# Shaping a nanobody against a YqcC-like protein

The target is a YqcC-like domain-containing protein from Cardiobacterium, and the sequence here may be just one domain of it. The site combines a helical surface with two loops, offering a mix of hydrophobic and charged side chains.

Target sequence: MNALEHMHELLAALELALLEAGWWGDASPDDAALTSIEPFCVDTLRFSEWLQWVYIPKMRDYIASQGALPERSGLLAIAEEAWRGSAEDTRGLLLVMRALDGLVNNDAATPQHLQEVRRRYQRH

Starting nanobody (VHH): QLQLVESGGGLVQAGGSMRLSCAASGTIDFYIMGWHRQAPGKQRELVAKIGFGGTKYDDSVKGRFTISRDNTKNTVYLQMNSLKVEDTAVYYCAAADFVAPGADYWGQGTQVTVSS

All structures and binding effects here are computed rather than measured, and may be mistaken. Numbering runs sequentially along each chain, not by an antibody scheme. Replacements are always in the binder, and each variant is built on, and compared with, the running best.

## CDR2 and CDR3 along the target's loops

Is complex formation favoured or disfavoured by G54W and A100Y?

Prediction: Strongly disfavoured. In CDR2, Gly54 grazes target Thr35 and Ile37, while Ala100 in CDR3 rests against target Arg72 and Ser73. The variant has no reliable bound position. Two large rings may crowd places suited to small residues, though either could be responsible. The starting design stays.

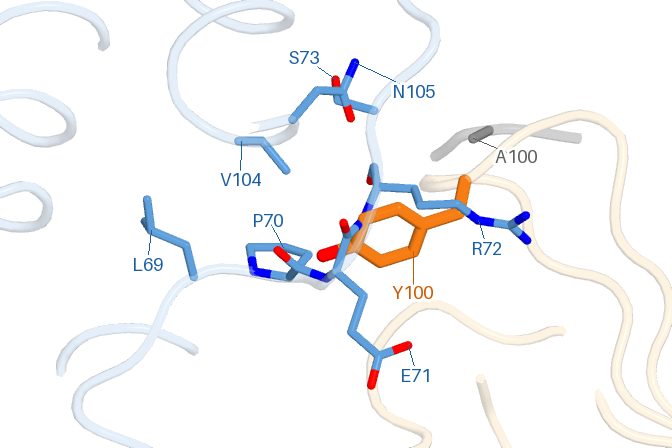
A100Y overlaid on the earlier pose, with the old side chain gray, the new one orange and target residues, including Arg72 and Ser73, blue. Dashes in these pictures mark polar contacts in a single prediction; the text goes by what most predictions agree on, which may be fewer bonds.

Where does the variant with K49W, G53L, F98L and P101V land relative to the running best?

Prediction: Below it. Binder Lys49 normally touches target Ile37 and forms a salt bridge with Glu38, which tryptophan cannot do. Binder Gly53 skims target Thr35, Phe98 meets target Trp50 and Val54, and Pro101 meets target Phe40. With all four changed, the pose is uncertain and the cause cannot be isolated. None is kept.

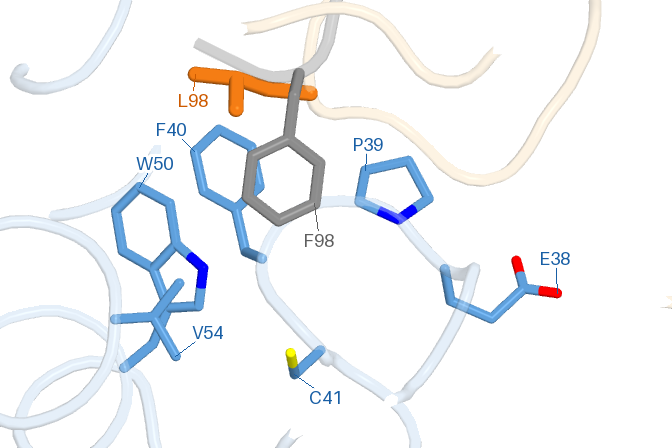
F98L overlaid on the earlier pose, near target Phe40, Trp50 and Val54.

Suppose someone swaps in D104A. Is that an upgrade for binding?

Prediction: No, a downgrade. Asp104 in CDR3 has no stable contact with the target, yet the alanine variant cannot be placed confidently. The contacts do not explain this result, and the aspartate stays.

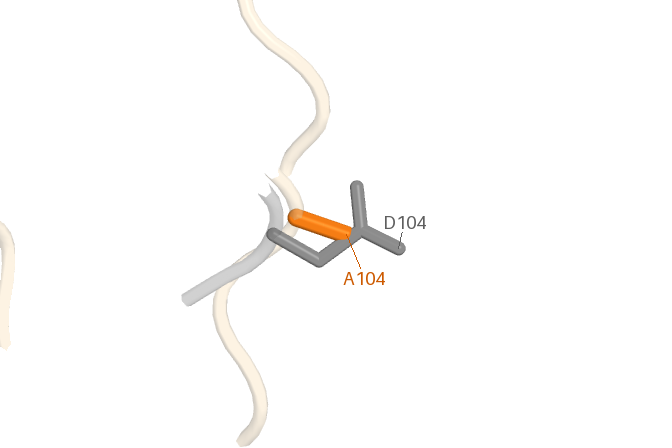
D104A, with no target residue close enough to draw.

What is the expected affinity change for G53S with A100I?

Prediction: A decrease. Both replacements enlarge small binder residues, one beside target Thr35 and the other against target Arg72 and Ser73, and no dependable pose emerges. Crowding at position 100 would fit both this variant and the tyrosine one, but neither tests it alone. The pair is dropped.

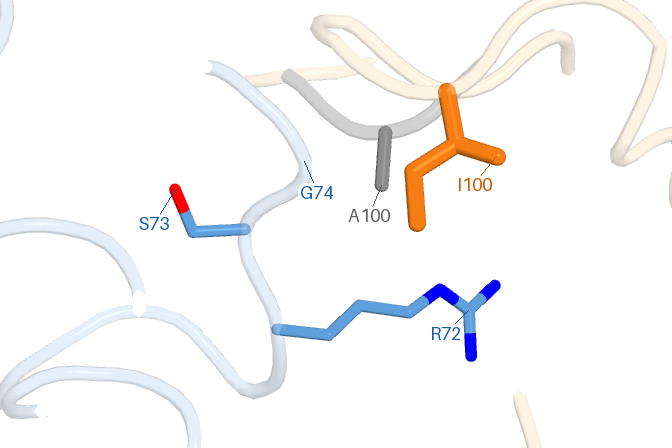
A100I beside target Arg72, Ser73 and Gly74.

## CDR1 and CDR3 at the helical surface

Do D29F and K49P affect how the nanobody binds?

Prediction: They seem to: binding weakens sharply. Asp29 in CDR1 lies against target Tyr62 beforehand, but the variant's contacts are uncertain. Proline removes the charge that binder Lys49 offers target Glu38 and, lacking a backbone NH, may also disturb the fold. Neither replacement is kept.

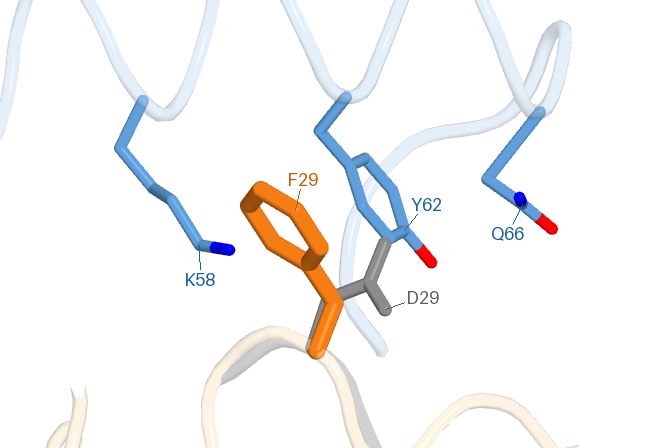
D29F overlaid on the earlier pose, near target Lys58, Tyr62 and Gln66.

Do F30W and G54Q favour or disfavour complex formation?

Prediction: Neither; formation is about the same. Tryptophan in CDR1 touches the same target residues as phenylalanine: Lys58, Met59, Tyr62 and Pro70. Binder Gln54 turns glycine's light touch on target Thr35 into packing and a hydrogen bond. Both larger residues seem to fit without a net benefit, so the starting design stays.

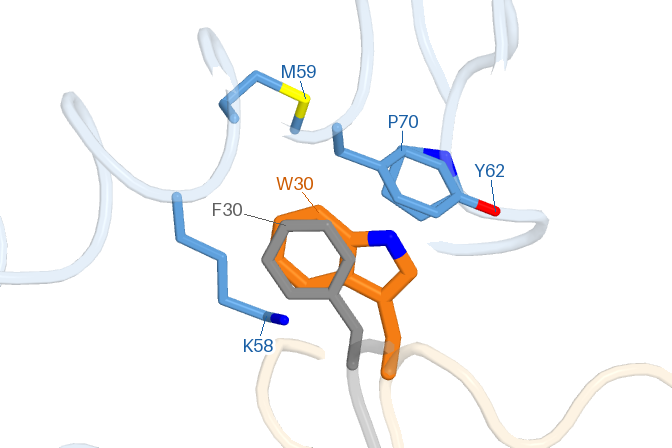
F30W among target Lys58, Met59, Tyr62 and Pro70.

Where does the variant with D97S and V99F land against the running best?

Prediction: Above it. In CDR3, serine gives up Asp97's salt bridge to target Arg72. Binder Val99 touches target Ser73 and makes a backbone hydrogen bond with Gly74, whereas Phe99, in a shifted pose, nestles among target Tyr55, Lys58, Met59, Tyr62 and Pro70.

Binder Phe30 leaves target Met59 and Pro70 and picks up Asp61, while binder Asp29 leaves target Tyr62. Binder Phe98 reaches target Lys58, and framework Gln1 gains a backbone hydrogen bond to target Glu71. Burying a ring in this largely hydrophobic patch plausibly outweighs the lost salt bridge, though the replacements are not tested separately. Both carry forward.

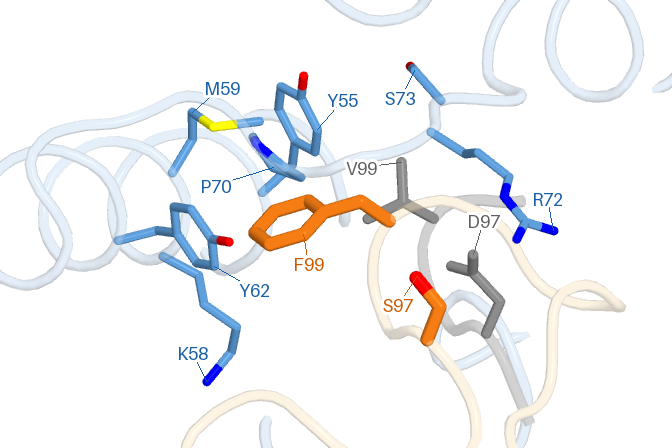
V99F and D97S with target Tyr55, Lys58, Met59, Tyr62, Pro70 and Arg72.

Suppose F98L goes in alone. Is that an upgrade for binding?

Prediction: Yes, an upgrade. Leucine in CDR3 keeps phenylalanine's contacts with target Val54 and Lys58 but loses Trp50, and binder Phe52 comes off target Lys58. Lost contacts do not explain a gain; perhaps the smaller side chain fits more easily. F98L is kept, showing that a replacement from a losing group can help alone on a different background.

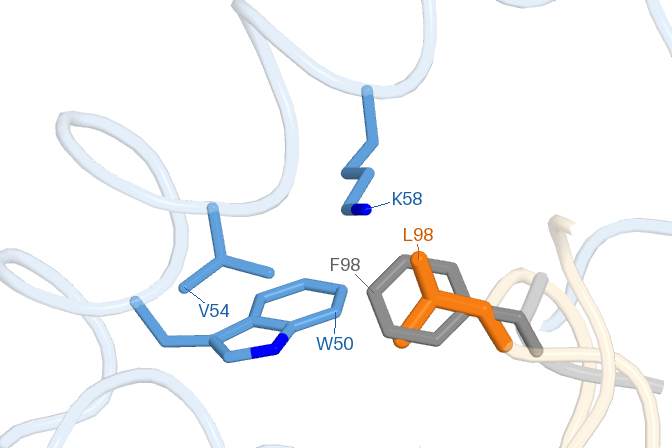
F98L beside target Trp50, Val54 and Lys58.

What affinity change is expected from F30M, K49F, F52S and T55G?

Prediction: A large decrease. Binder Phe30 loses the ring that lies against target Lys58, Asp61 and Tyr62, and binder Lys49 loses its charge beside target Ile37. Binder Phe52 and Thr55 only brush target Thr35 and Ile37, respectively. The first two replacements look the likelier causes, but there is no trustworthy pose to check. All are discarded.

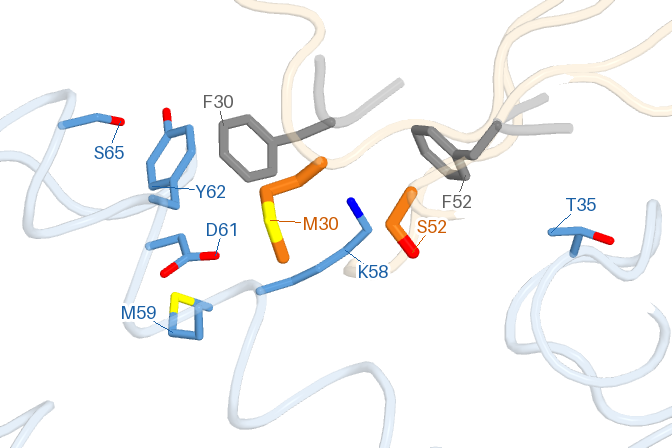
F30M and F52S with target Thr35, Lys58, Asp61 and Tyr62.

Do T27R, G53Y, F99H and Y105H affect binding?

Prediction: They seem to: binding weakens greatly. Beforehand, binder Thr27 touches target Gln66, Gly53 skims target Thr35, and Tyr105 hydrogen-bonds to target Glu71. Afterwards the pose is unresolved. Histidine is more polar than phenylalanine and may suit the patch around binder position 99 poorly, although the other replacements could contribute. The running best stands.

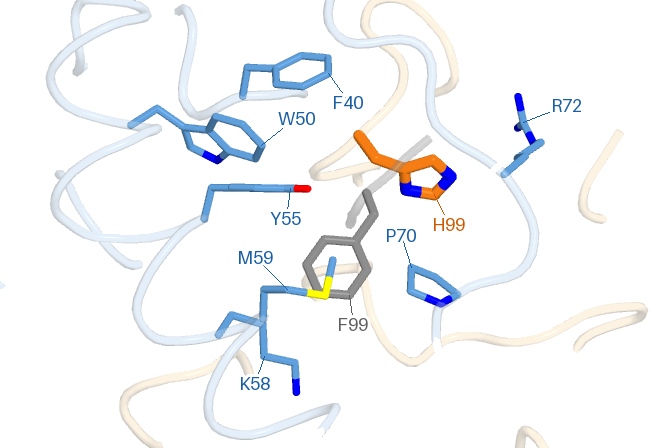
F99H with target Tyr55, Lys58, Met59 and Pro70.

## CDR2 beside target Thr35

Is complex formation favoured or disfavoured by G53T?

Prediction: Disfavoured. Threonine makes a hydrogen bond to target Thr35, which glycine hardly reaches. Binder Phe52 regains target Lys58, while binder Thr27 loses target Gln66. These contacts do not clearly explain the decline, but they show that an added hydrogen bond need not help overall. Glycine stays.

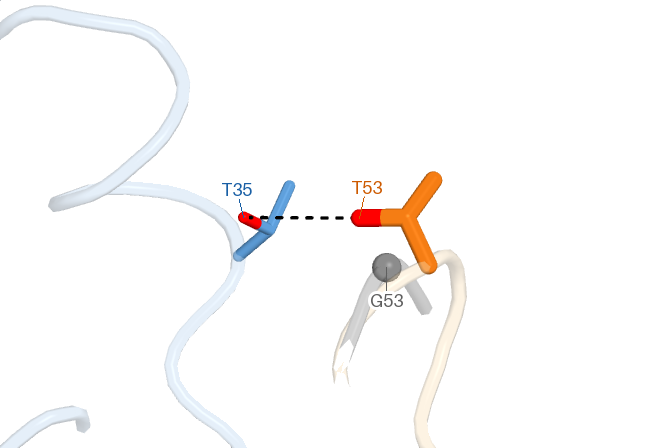
G53T next to target Thr35.

Where does the variant with F52E and G54K land relative to the running best?

Prediction: Above it. Binder Phe52 only grazes target Thr35, whereas glutamate forms a salt bridge with target Lys58. Binder Lys54 reaches further than glycine, lying against target Ala32 and Thr35 and hydrogen-bonding to the Ala32 backbone. Binder Lys49 also bonds to the backbone of target Ile37, although Lys56 stops packing against that residue and Leu98 leaves target Val54. Turning marginal contacts into specific polar ones probably helps, and both replacements carry forward.

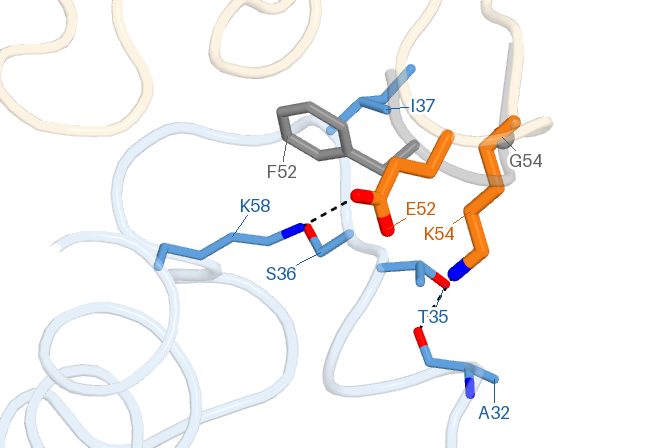
G54K and F52E with target Ala32, Thr35, Ile37 and Lys58.

Suppose someone swaps in T27S, I50M, G51L and F99L. Is that an upgrade for binding?

Prediction: No, a large downgrade. Binder Ser27 has less contact with target Gln66 than threonine does, and CDR2 positions 50 and 51 still only skim the target around Ile37. Binder Leu99 touches the same patch as phenylalanine, and Phe30 gains target Lys58. However, binder Leu98 loses that lysine, and Ala100 loses target Arg72 and Ser73. A flat ring may seat CDR3 better than leucine, but this variant cannot establish that. Nothing is kept.

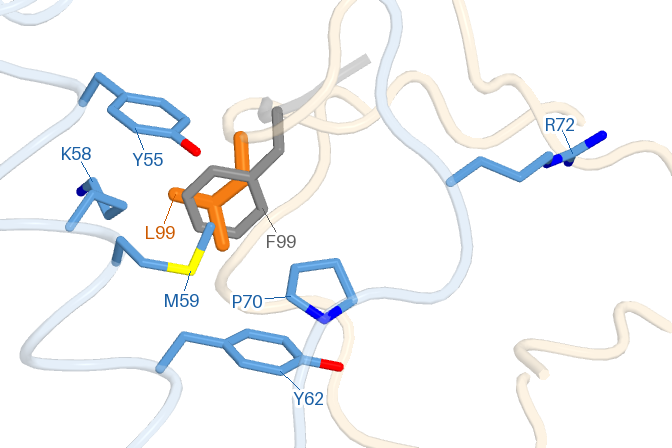
F99L among target Tyr55, Lys58, Met59, Tyr62 and Pro70.

## Around target Ile37 and Arg72

What is the expected affinity change for A96R?

Prediction: None to speak of. Ala96 in CDR3 has no lasting target contact, while arginine lies against target Pro39 and hydrogen-bonds to the Ile37 backbone. Binder Lys49 loses its own bond to that backbone, so one donor may simply displace another. The replacement is not adopted here.

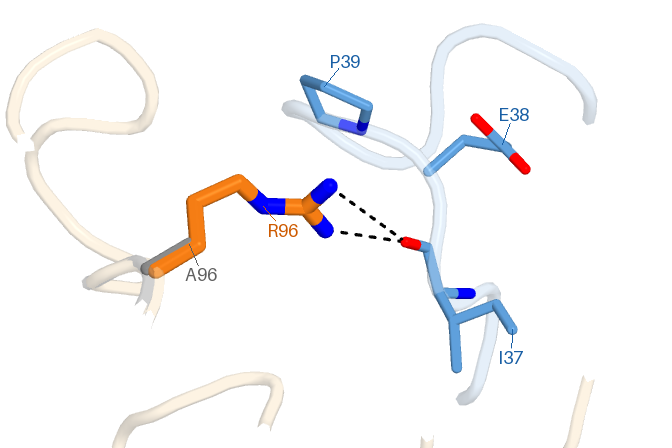
A96R beside target Ile37, Glu38 and Pro39.

Do I32M and K56R affect how the nanobody binds?

Prediction: They don't appear to. Methionine in CDR1 preserves isoleucine's contact with target Ile37, and arginine in CDR2 preserves lysine's salt bridge with target Glu38. Binder Glu52 gains target Thr35 as Leu98 loses target Lys58. Similar chemistry seems to do a similar job, and the running best is unchanged.

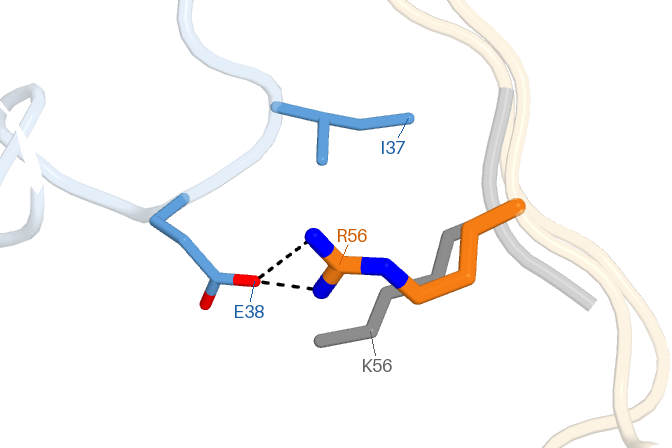
K56R beside target Ile37 and Glu38.

On the current background, does G53T favour or disfavour complex formation?

Prediction: Neither; formation is essentially unaffected. Now flanked by Glu52 and Lys54, binder Gly53 has no regular target contact, and threonine merely brushes target Thr35. Its earlier penalty apparently depends on context, but it helps in neither setting. Glycine stays.

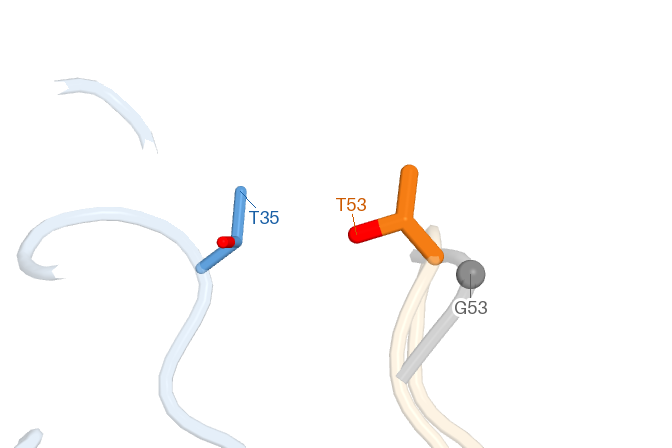
G53T with target Thr35.

Where does the variant with A96R, A100G, G102D and A103W land against the running best?

Prediction: Above it. All four sit in CDR3. Arg96 again meets target Pro39 and the Ile37 backbone. Gly100 gives up alanine's contacts with target Arg72 and Ser73 and just grazes Phe40. Binder Asp102, replacing an unengaged glycine, forms a salt bridge with target Arg72, as does the existing Asp104. Binder Ala103 skims that arginine, but Trp103 finds no steady partner.

Elsewhere, binder Lys54 gains packing against target Ile37, and Tyr105 against target Glu71. Binder Lys49 loses its bond to the target backbone, and Glu52 its salt bridge. Since A96R alone is neutral, the paired acids around target Arg72 are a plausible explanation, but the credit belongs to the group. All four are kept.

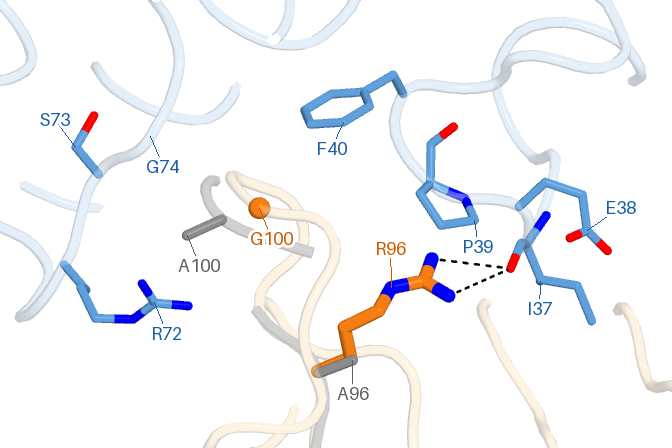
A100G and A96R with target Ile37, Pro39, Phe40, Arg72 and Ser73.

## The whole interface

That last variant is the overall best, with a confidently modelled interface and far better predicted binding than the start. It carries F52E, G54K, A96R, D97S, F98L, V99F, A100G, G102D and A103W.

Final sequence: QLQLVESGGGLVQAGGSMRLSCAASGTIDFYIMGWHRQAPGKQRELVAKIGEGKTKYDDSVKGRFTISRDNTKNTVYLQMNSLKVEDTAVYYCAARSLFGPDWDYWGQGTQVTVSS

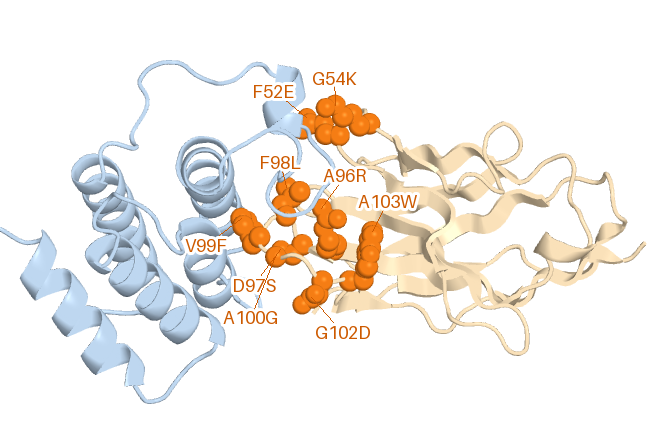
The final complex, with the target pale blue, the binder pale orange and side chains that differ from the start as orange spheres.

The predictions favour a hydrophobic centre with complementary charges around it. At the centre, binder Phe99 sets its ring among target Tyr55, Lys58, Met59, Tyr62 and Pro70. It is supported by leucine at binder position 98, an aromatic residue at 30 against target Tyr62, and Pro101 against target Pro39 and Phe40.

Along target Ala32 to Pro39, the favoured binder residues are long and positively charged: Lys49 and Lys56 pair with target Glu38, while Lys54 and Arg96 donate hydrogen bonds to the target backbone. A hydrophobic residue at binder position 32 covers target Ile37. At the other loop, acidic binder residues at 102 and 104 meet target Arg72, and Gln1 and Tyr105 hydrogen-bond to target Glu71.

The predictions argue against removing binder Asp104 and show no benefit from enlarging Gly53. More tentatively, because these changes only appear in groups, they advise against replacing Lys49, adding bulk at position 100, or exchanging Phe99 for histidine or leucine.